# Edits to a nanobody modelled against a bacterial ArsC family transcriptional regulator

Target sequence: MNIQIIGTKKCKDTQKVERFFKDRSIKYHFADLKERGISVGELNKISSGRDPEDLINKNSVTFKKKNFIYMDYNPLEEILEHPDLLVTPIIRSGNRVIIGFDQKAIKSLIEE

Starting nanobody, numbered sequentially along the chain: EVQLVESGGGLVQAGGSLRLSCVASGIILGRHSMAWYRQPPGNERDWVATIEGGLTKYADSVKGRFTVSRDNAKNTLYLQMNSLEPEDTATYYCWDPDDMIWGQGTLVTVSS

In silico complex, binder last:
Amino acid sequence: MNIQIIGTKKCKDTQKVERFFKDRSIKYHFADLKERGISVGELNKISSGRDPEDLINKNSVTFKKKNFIYMDYNPLEEILEHPDLLVTPIIRSGNRVIIGFDQKAIKSLIEE
Amino acid sequence: EVQLVESGGGLVQAGGSLRLSCVASGIILGRHSMAWYRQPPGNERDWVATIEGGLTKYADSVKGRFTVSRDNAKNTLYLQMNSLEPEDTATYYCWDPDDMIWGQGTLVTVSS
């Protein structure tokens, strides 16, 4: 099972997911959003079948500074340029994408 | 179906150079974002470089020394590593984030 966690080291929910997997000896790959950003390919897979605006962290500094609530904008292009706009953590395994520390969804992922 | 096979690793003296290759099958490499990661002995996998379209990104620790490139006719990803340091010793992995596929890895050892 290939598990990817996209997040930041200081994100509390990212830390919770990492601890959840480490406590269960489940191997995962941590993708540090702050260090490397996110690629177009990753973002396209993550956004497939969902509204791109659902991927925007509306509490982020960049969201507030750019005043996006009053404007049309391209969420995916903005996330690529300003990765702090991406909600974290994101957990990927195969075709599954889990947003945030959704303990029920994460348990379902590893029990299958 | 999708396979990534790295090669070109080996033992090299500090200050030396090495070129890694990653041959892809089951995908058209030029249509994907592709990355290199490395795992130093006893440590986690660290991001090294990403290539997507014509854009490349590098970890700070390798900027100016490493160059990622690809040859779409050969369906091959490359990592040119110059000015190698003992701290570059690691197993190097090719990564397809779109399909979440890792290669088997190729070991690079840099002796002082």

Every structure and outcome described here reflects a computed view of the interface rather than a laboratory measurement.

## Lysine 57 to arginine and aspartate 99 to valine

The predicted effect on affinity of changing the nanobody's lysine 57 to arginine and aspartate 99 to valine was detrimental. Lys57, in CDR2, had hydrogen-bonded to the backbone of target Arg36, while Asp99, in CDR3, had no stable contact. The mutant could not be placed reliably on the target, and neither edit could be blamed alone.

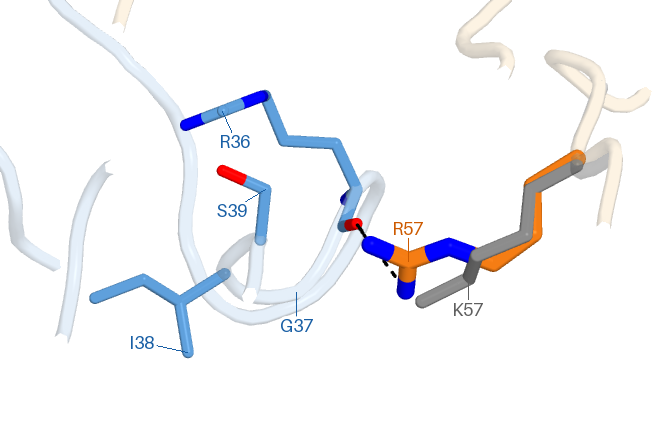
Lysine 57 to arginine near target Arg36 and Ser39, with the old side chain gray, the new one orange and target residues blue. These views use one predicted model apiece and draw its polar contacts as dashes; the discussion ignores those that don't recur across predictions.

## Serine 33 to alanine, glutamate 52 to isoleucine and aspartate 98 to serine

The mutant combining serine 33 to alanine, glutamate 52 to isoleucine and aspartate 98 to serine was predicted to bind less well. Ser33, in CDR1, had hydrogen-bonded to target Ser39. Glu52, in CDR2, had lain against target Ser39 and Val40, bonding to the backbone of Val40 and Gly41, and Asp98, in CDR3, had touched that same glycine. No dependable pose remained, perhaps because alanine and isoleucine side chains cannot form hydrogen bonds.

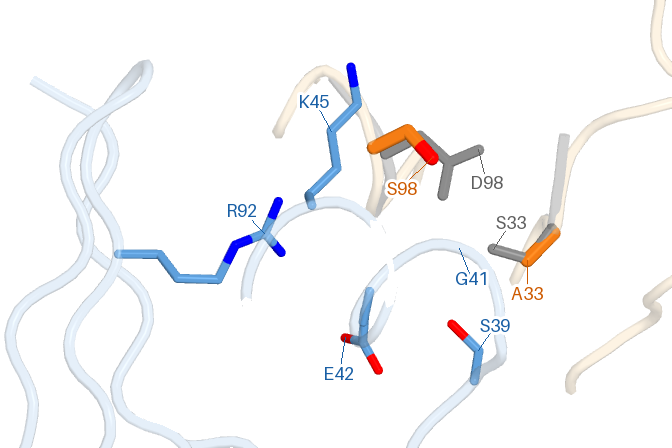
Aspartate 98 to serine and serine 33 to alanine, laid onto the parent's pose near target Ser39, Gly41 and Arg92.

## Methionine 100 to isoleucine

Once methionine 100 was changed to isoleucine, the modelled interaction was undermined. Met100, in CDR3, had rested against target Asn2, Arg92 and Ser93, with a backbone hydrogen bond to Asn2. Isoleucine is also hydrophobic, though branched and less flexible, yet the mutant had no convincing pose in this background.

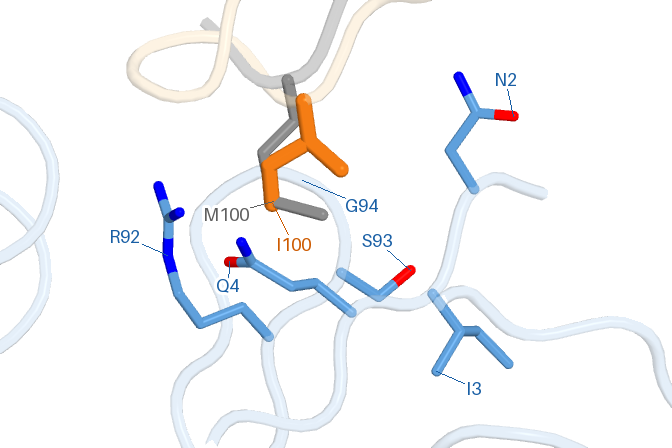
Methionine 100 to isoleucine near target Asn2, Arg92 and Ser93.

## Methionine 100 to glutamine

With methionine 100 changed to glutamine, the nanobody was expected to bind less tightly. Glutamine has a similar reach but ends in a polar amide, so length alone apparently could not reproduce the fit against target Asn2, Arg92 and Ser93. The binding mode became uncertain.

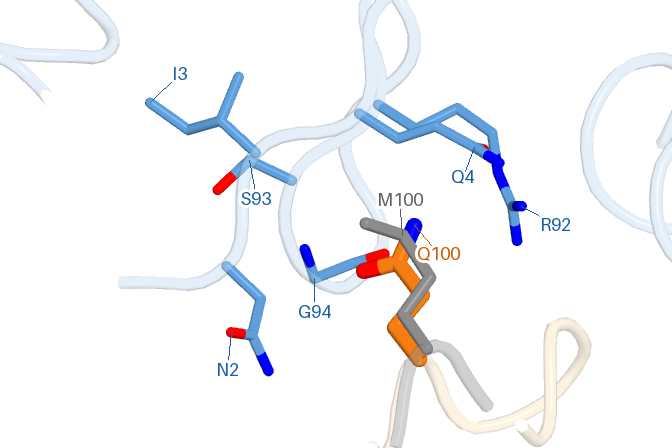
Methionine 100 to glutamine, laid onto the parent's pose near target Asn2, Arg92 and Ser93.

## Proline 97 to arginine

The computed effect of proline 97 to arginine on affinity was unfavorable. Pro97, in CDR3, had packed against target Glu42 and hydrogen-bonded through its backbone to Arg92. Arginine might have paired with the glutamate, but no reliable complex emerged, possibly because target Arg36 and Arg92 made the site inhospitable to another positive charge.

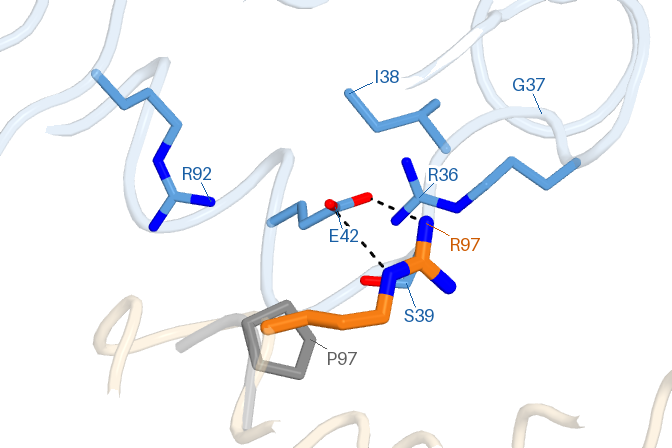
Proline 97 to arginine near target Arg36, Glu42 and Arg92.

## Lysine 57 to arginine, proline 97 to isoleucine and methionine 100 to isoleucine

For lysine 57 to arginine, proline 97 to isoleucine and methionine 100 to isoleucine together, the computed verdict was essentially no change, and the parent sequence was retained. Arg57 kept the bond to the backbone of target Arg36 but lay close to its like charge. Ile97 preserved proline's contacts and also reached target Ser39, while Ile100 reproduced those of methionine. Binder Ser33 gained a hydrogen bond to the backbone of target Gly41, and the backbone of Asp98 gained one to target Arg92. Since Ile100 alone had been unfavorable, its companions apparently compensated.

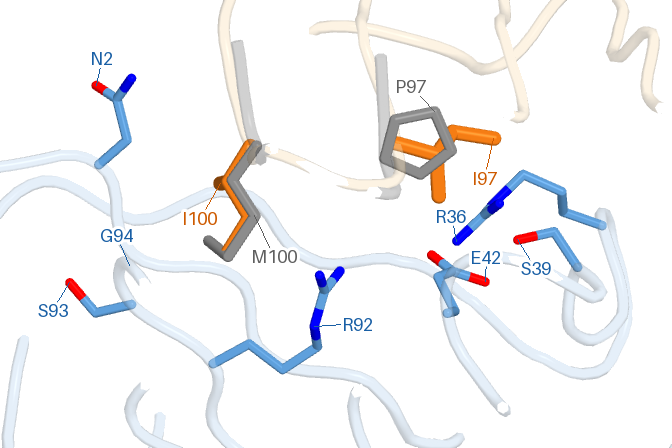
Methionine 100 to isoleucine and proline 97 to isoleucine near target Asn2, Ser39, Glu42 and Arg92.

## Arginine 31 to serine and methionine 100 to isoleucine

After arginine 31 was changed to serine and methionine 100 to isoleucine, the predicted interaction weakened. Arg31, in CDR1, had made no consistent contact with the target. As with Ile100 alone, the mutant lacked a trustworthy pose, so the serine offered no evident rescue.

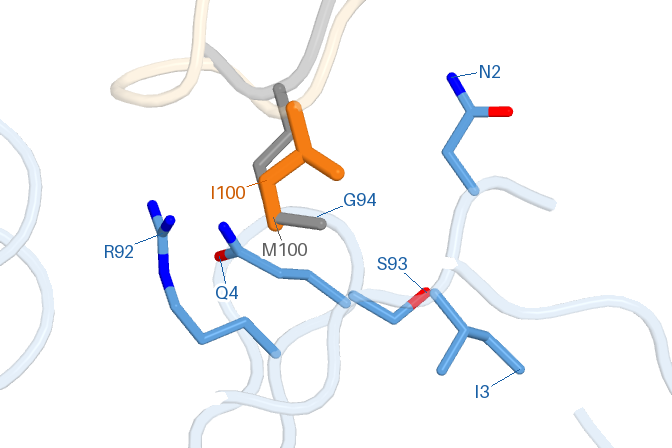
Methionine 100 to isoleucine near target Asn2, Gln4 and Arg92.

## Aspartate 98 to glycine

With aspartate 98 changed to glycine, weaker binding was expected. The edit removed the side chain of a residue that had packed against target Gly41, and no pose could be assigned with confidence. Glycine may also have left CDR3 too flexible.

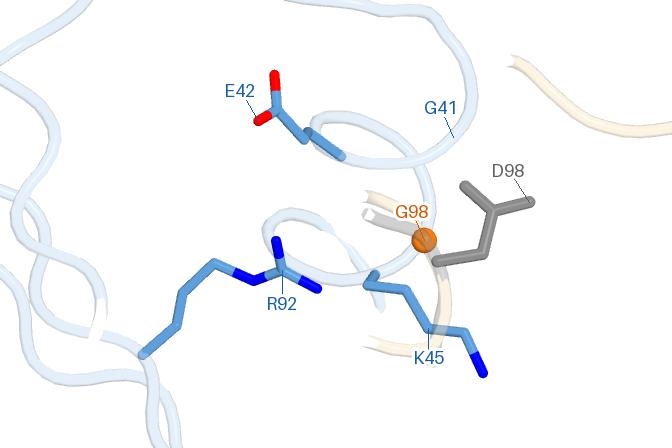
Aspartate 98 to glycine near target Gly41, Glu42 and Lys45.

## Arginine 31 to lysine, proline 97 to leucine and aspartate 98 to glutamine

The predicted effect of arginine 31 to lysine, proline 97 to leucine and aspartate 98 to glutamine was strongly beneficial, and this mutant became the parent sequence. Lys31, like arginine, had no regular contact. Leu97 kept the packing on target Glu42 and the backbone bond to Arg92, while Gln98 stayed against Gly41 and added its own backbone bond to Arg92. Binder Ser33 bonded to the backbone of target Gly41, and Met100 exchanged target Asn2 for Gly94 in its packing.

The new bonds at positions 33 and 98 had also appeared with Ile97. Replacing the rigid proline may therefore have let CDR3 settle better, although no edit was isolated.

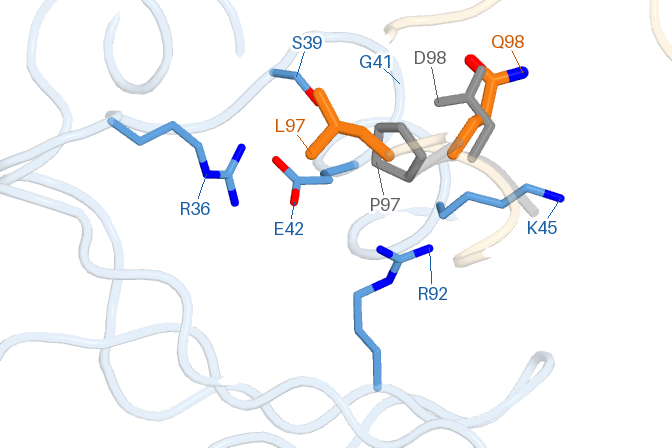
Aspartate 98 to glutamine and proline 97 to leucine near target Gly41, Glu42 and Arg92.

## Serine 33 to lysine

The serine 33 to lysine mutant was computed to be much poorer than the new parent sequence. The small serine had hydrogen-bonded to the backbone of target Gly41, and a long, charged side chain probably could not fit so close to the helix. No credible pose was found.

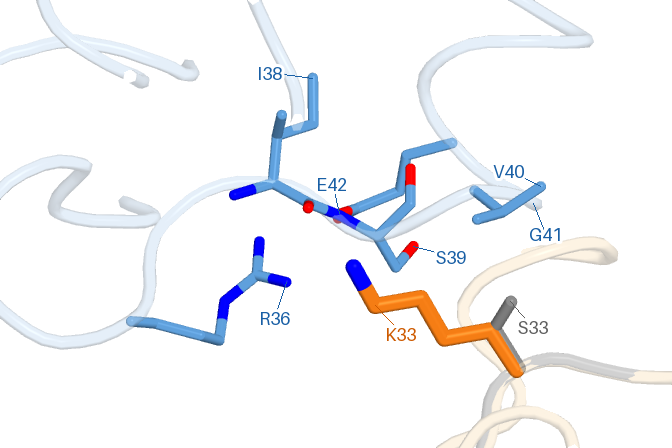
Serine 33 to lysine, laid onto the parent's pose near target Ser39, Gly41 and Glu42.

## Serine 33 to isoleucine, threonine 50 to isoleucine and methionine 100 to phenylalanine

Once serine 33 and threonine 50 were both changed to isoleucine and methionine 100 to phenylalanine, the modelled interaction was severely undermined. Thr50, in CDR2, had only grazed target Arg36, whereas Met100 had lain against target Arg92, Ser93 and Gly94. The mutant had no well-defined placement. Losing the serine hydroxyl that bonded to target Gly41 was a plausible cause, but all three edits added bulk.

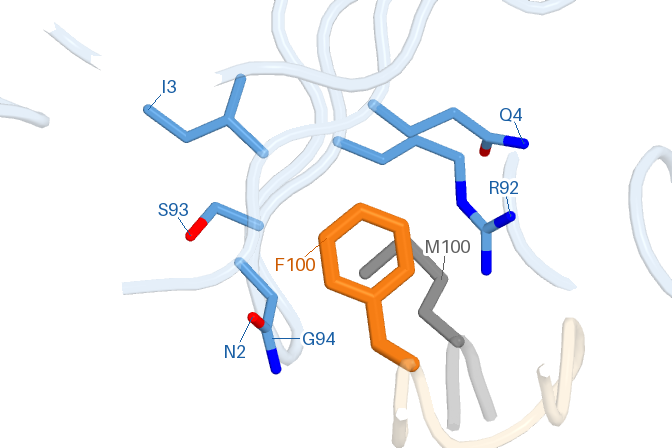
Methionine 100 to phenylalanine near target Arg92, Ser93 and Gly94.

## Methionine 100 to histidine

With methionine 100 changed to histidine, the nanobody was expected to bind more tightly, and the edit was carried forward. His100 packed against target Gln4, giving up methionine's backbone bond to Asn2 and its contacts with Arg92, Ser93 and Gly94. Binder Trp95 now met target His29, Leu97 reached Arg36, and Trp102 moved from His29 to Asn2, while binder Tyr37 lost its hydrogen bond to His29. The gain may have come from this wider repacking more than from the histidine's own contact.

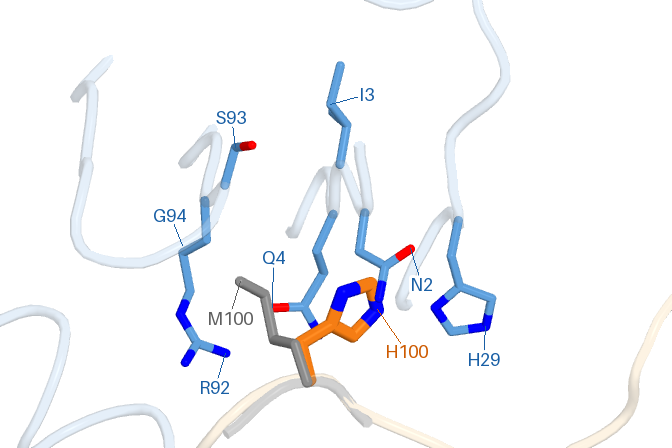
Methionine 100 to histidine near target Asn2, Gln4, His29 and Arg92.

## Serine 33 to isoleucine and histidine 100 to tyrosine

The expected effect on affinity of serine 33 to isoleucine with histidine 100 to tyrosine was strongly detrimental. Isoleucine removed the hydroxyl that had bonded to target Gly41, and tyrosine put a larger ring where histidine had met target Gln4. As with every other replacement of Ser33, the pose became unreliable, so tyrosine could not be judged separately.

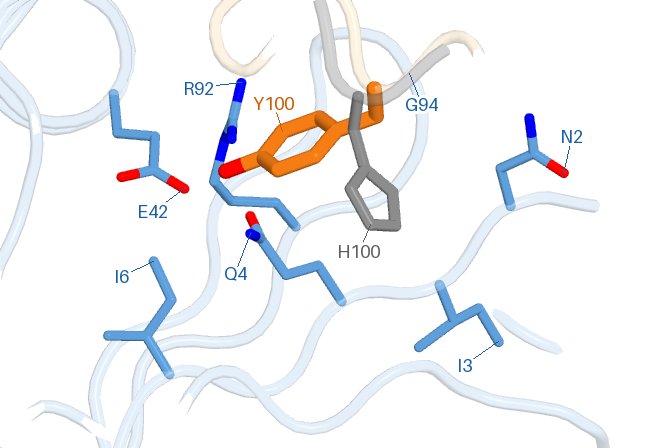
Histidine 100 to tyrosine, laid onto the parent's pose near target Asn2, Gln4 and Arg92.

## Glutamine 98 to aspartate and histidine 100 to isoleucine

The mutant pairing glutamine 98 to aspartate with histidine 100 to isoleucine was predicted to bind better and became the parent sequence. Asp98 kept the packing on target Gly41 and the backbone bond to Arg92, but lost glutamine's contact with Lys45. Ile100 held on to target Gln4, added packing against Arg92 and restored the backbone bond to Asn2. Binder Leu97 no longer touched target Ser39.

The two edits shared the credit. Ile100 had been unfavorable in both mutants retaining Pro97, which suggested that its value depended on the rest of the loop.

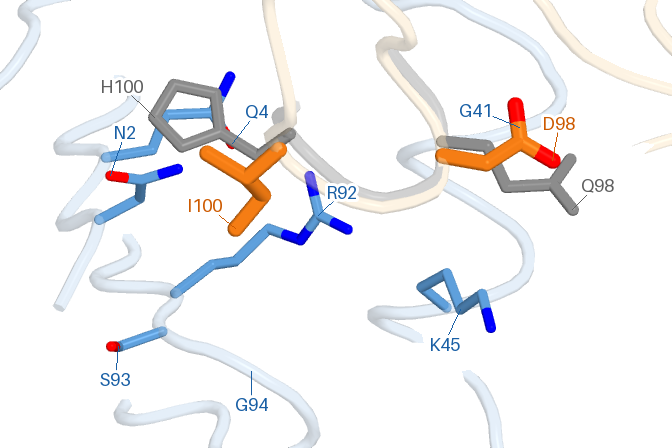
Histidine 100 to isoleucine and glutamine 98 to aspartate near target Asn2, Gln4, Gly41 and Arg92.

## Threonine 50 to tryptophan

Once threonine 50 was changed to tryptophan, the computed interaction was weakened. Where threonine had only brushed target Arg36, tryptophan packed against Ile38 and Ser39. However, binder Trp47 lost its contact with target Glu35, and Leu97 its contact with Arg36. The large ring seemed to gain its place at the expense of more useful packing.

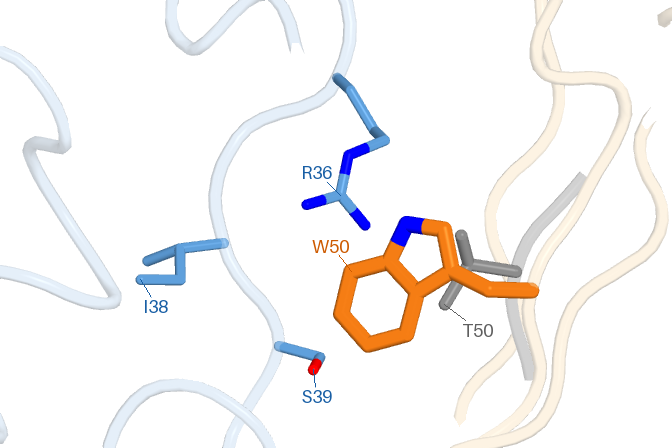
Threonine 50 to tryptophan near target Arg36, Ile38 and Ser39.

## Glutamate 52 to isoleucine and leucine 97 to valine

With glutamate 52 changed to isoleucine and leucine 97 to valine, binding was expected to be far weaker, and no secure pose remained. Glu52 had packed against target Ser39 and Val40 and bonded to the Val40 backbone, a bond that an isoleucine side chain cannot make. Leu97 had spanned target Arg36 and Glu42, perhaps beyond the reach of the shorter valine. Either edit could have been responsible.

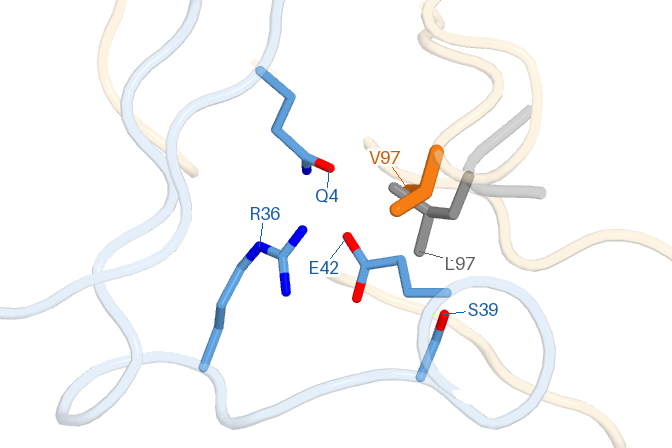
Leucine 97 to valine near target Arg36, Ser39 and Glu42.

## The resulting design and the preferences of the target

The best design carried arginine 31 to lysine, proline 97 to leucine and methionine 100 to isoleucine, with position 98 returned to aspartate. It had a confidently modelled interface and was predicted to bind far better than the starting nanobody.

Final sequence: EVQLVESGGGLVQAGGSLRLSCVASGIILGKHSMAWYRQPPGNERDWVATIEGGLTKYADSVKGRFTVSRDNAKNTLYLQMNSLEPEDTATYYCWDLDDIIWGQGTLVTVSS

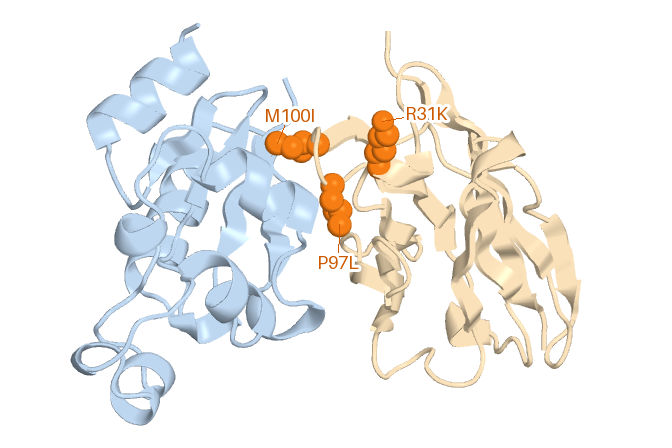
The whole final complex, with the target pale blue, the nanobody pale orange and side chains that differ from the start as orange spheres.

The predictions favored a CDR3 that gripped target Arg92 through the backbone of positions 97 and 98. Leucine suited position 97, packing against target Arg36 and Glu42. Aspartate or glutamine served at 98, against target Gly41, and Asp99 formed a salt bridge with target Lys45. Isoleucine suited position 100, against target Gln4 and Arg92, though only after Pro97 had been replaced, and histidine was also accommodated.

Beside the helix at target Val40 and Gly41, the predictions favored hydrogen-bonding side chains, namely the small Ser33 and the acidic Glu52, although the latter was never edited alone. The remaining interface came from unedited binder residues: Tyr37 bonded to target Arg36, Trp47 packed against Glu35 and Arg36, and Arg45, Trp95 and Trp102 gathered around target His29.

The single edits argued against lysine at 33, tryptophan at 50 and, in the starting background, arginine at 97, glycine at 98 and glutamine at 100. Overall, the predictions favored keeping the polar contacts to the target's backbone and fitting the aliphatic side chains of CDR3 in combination.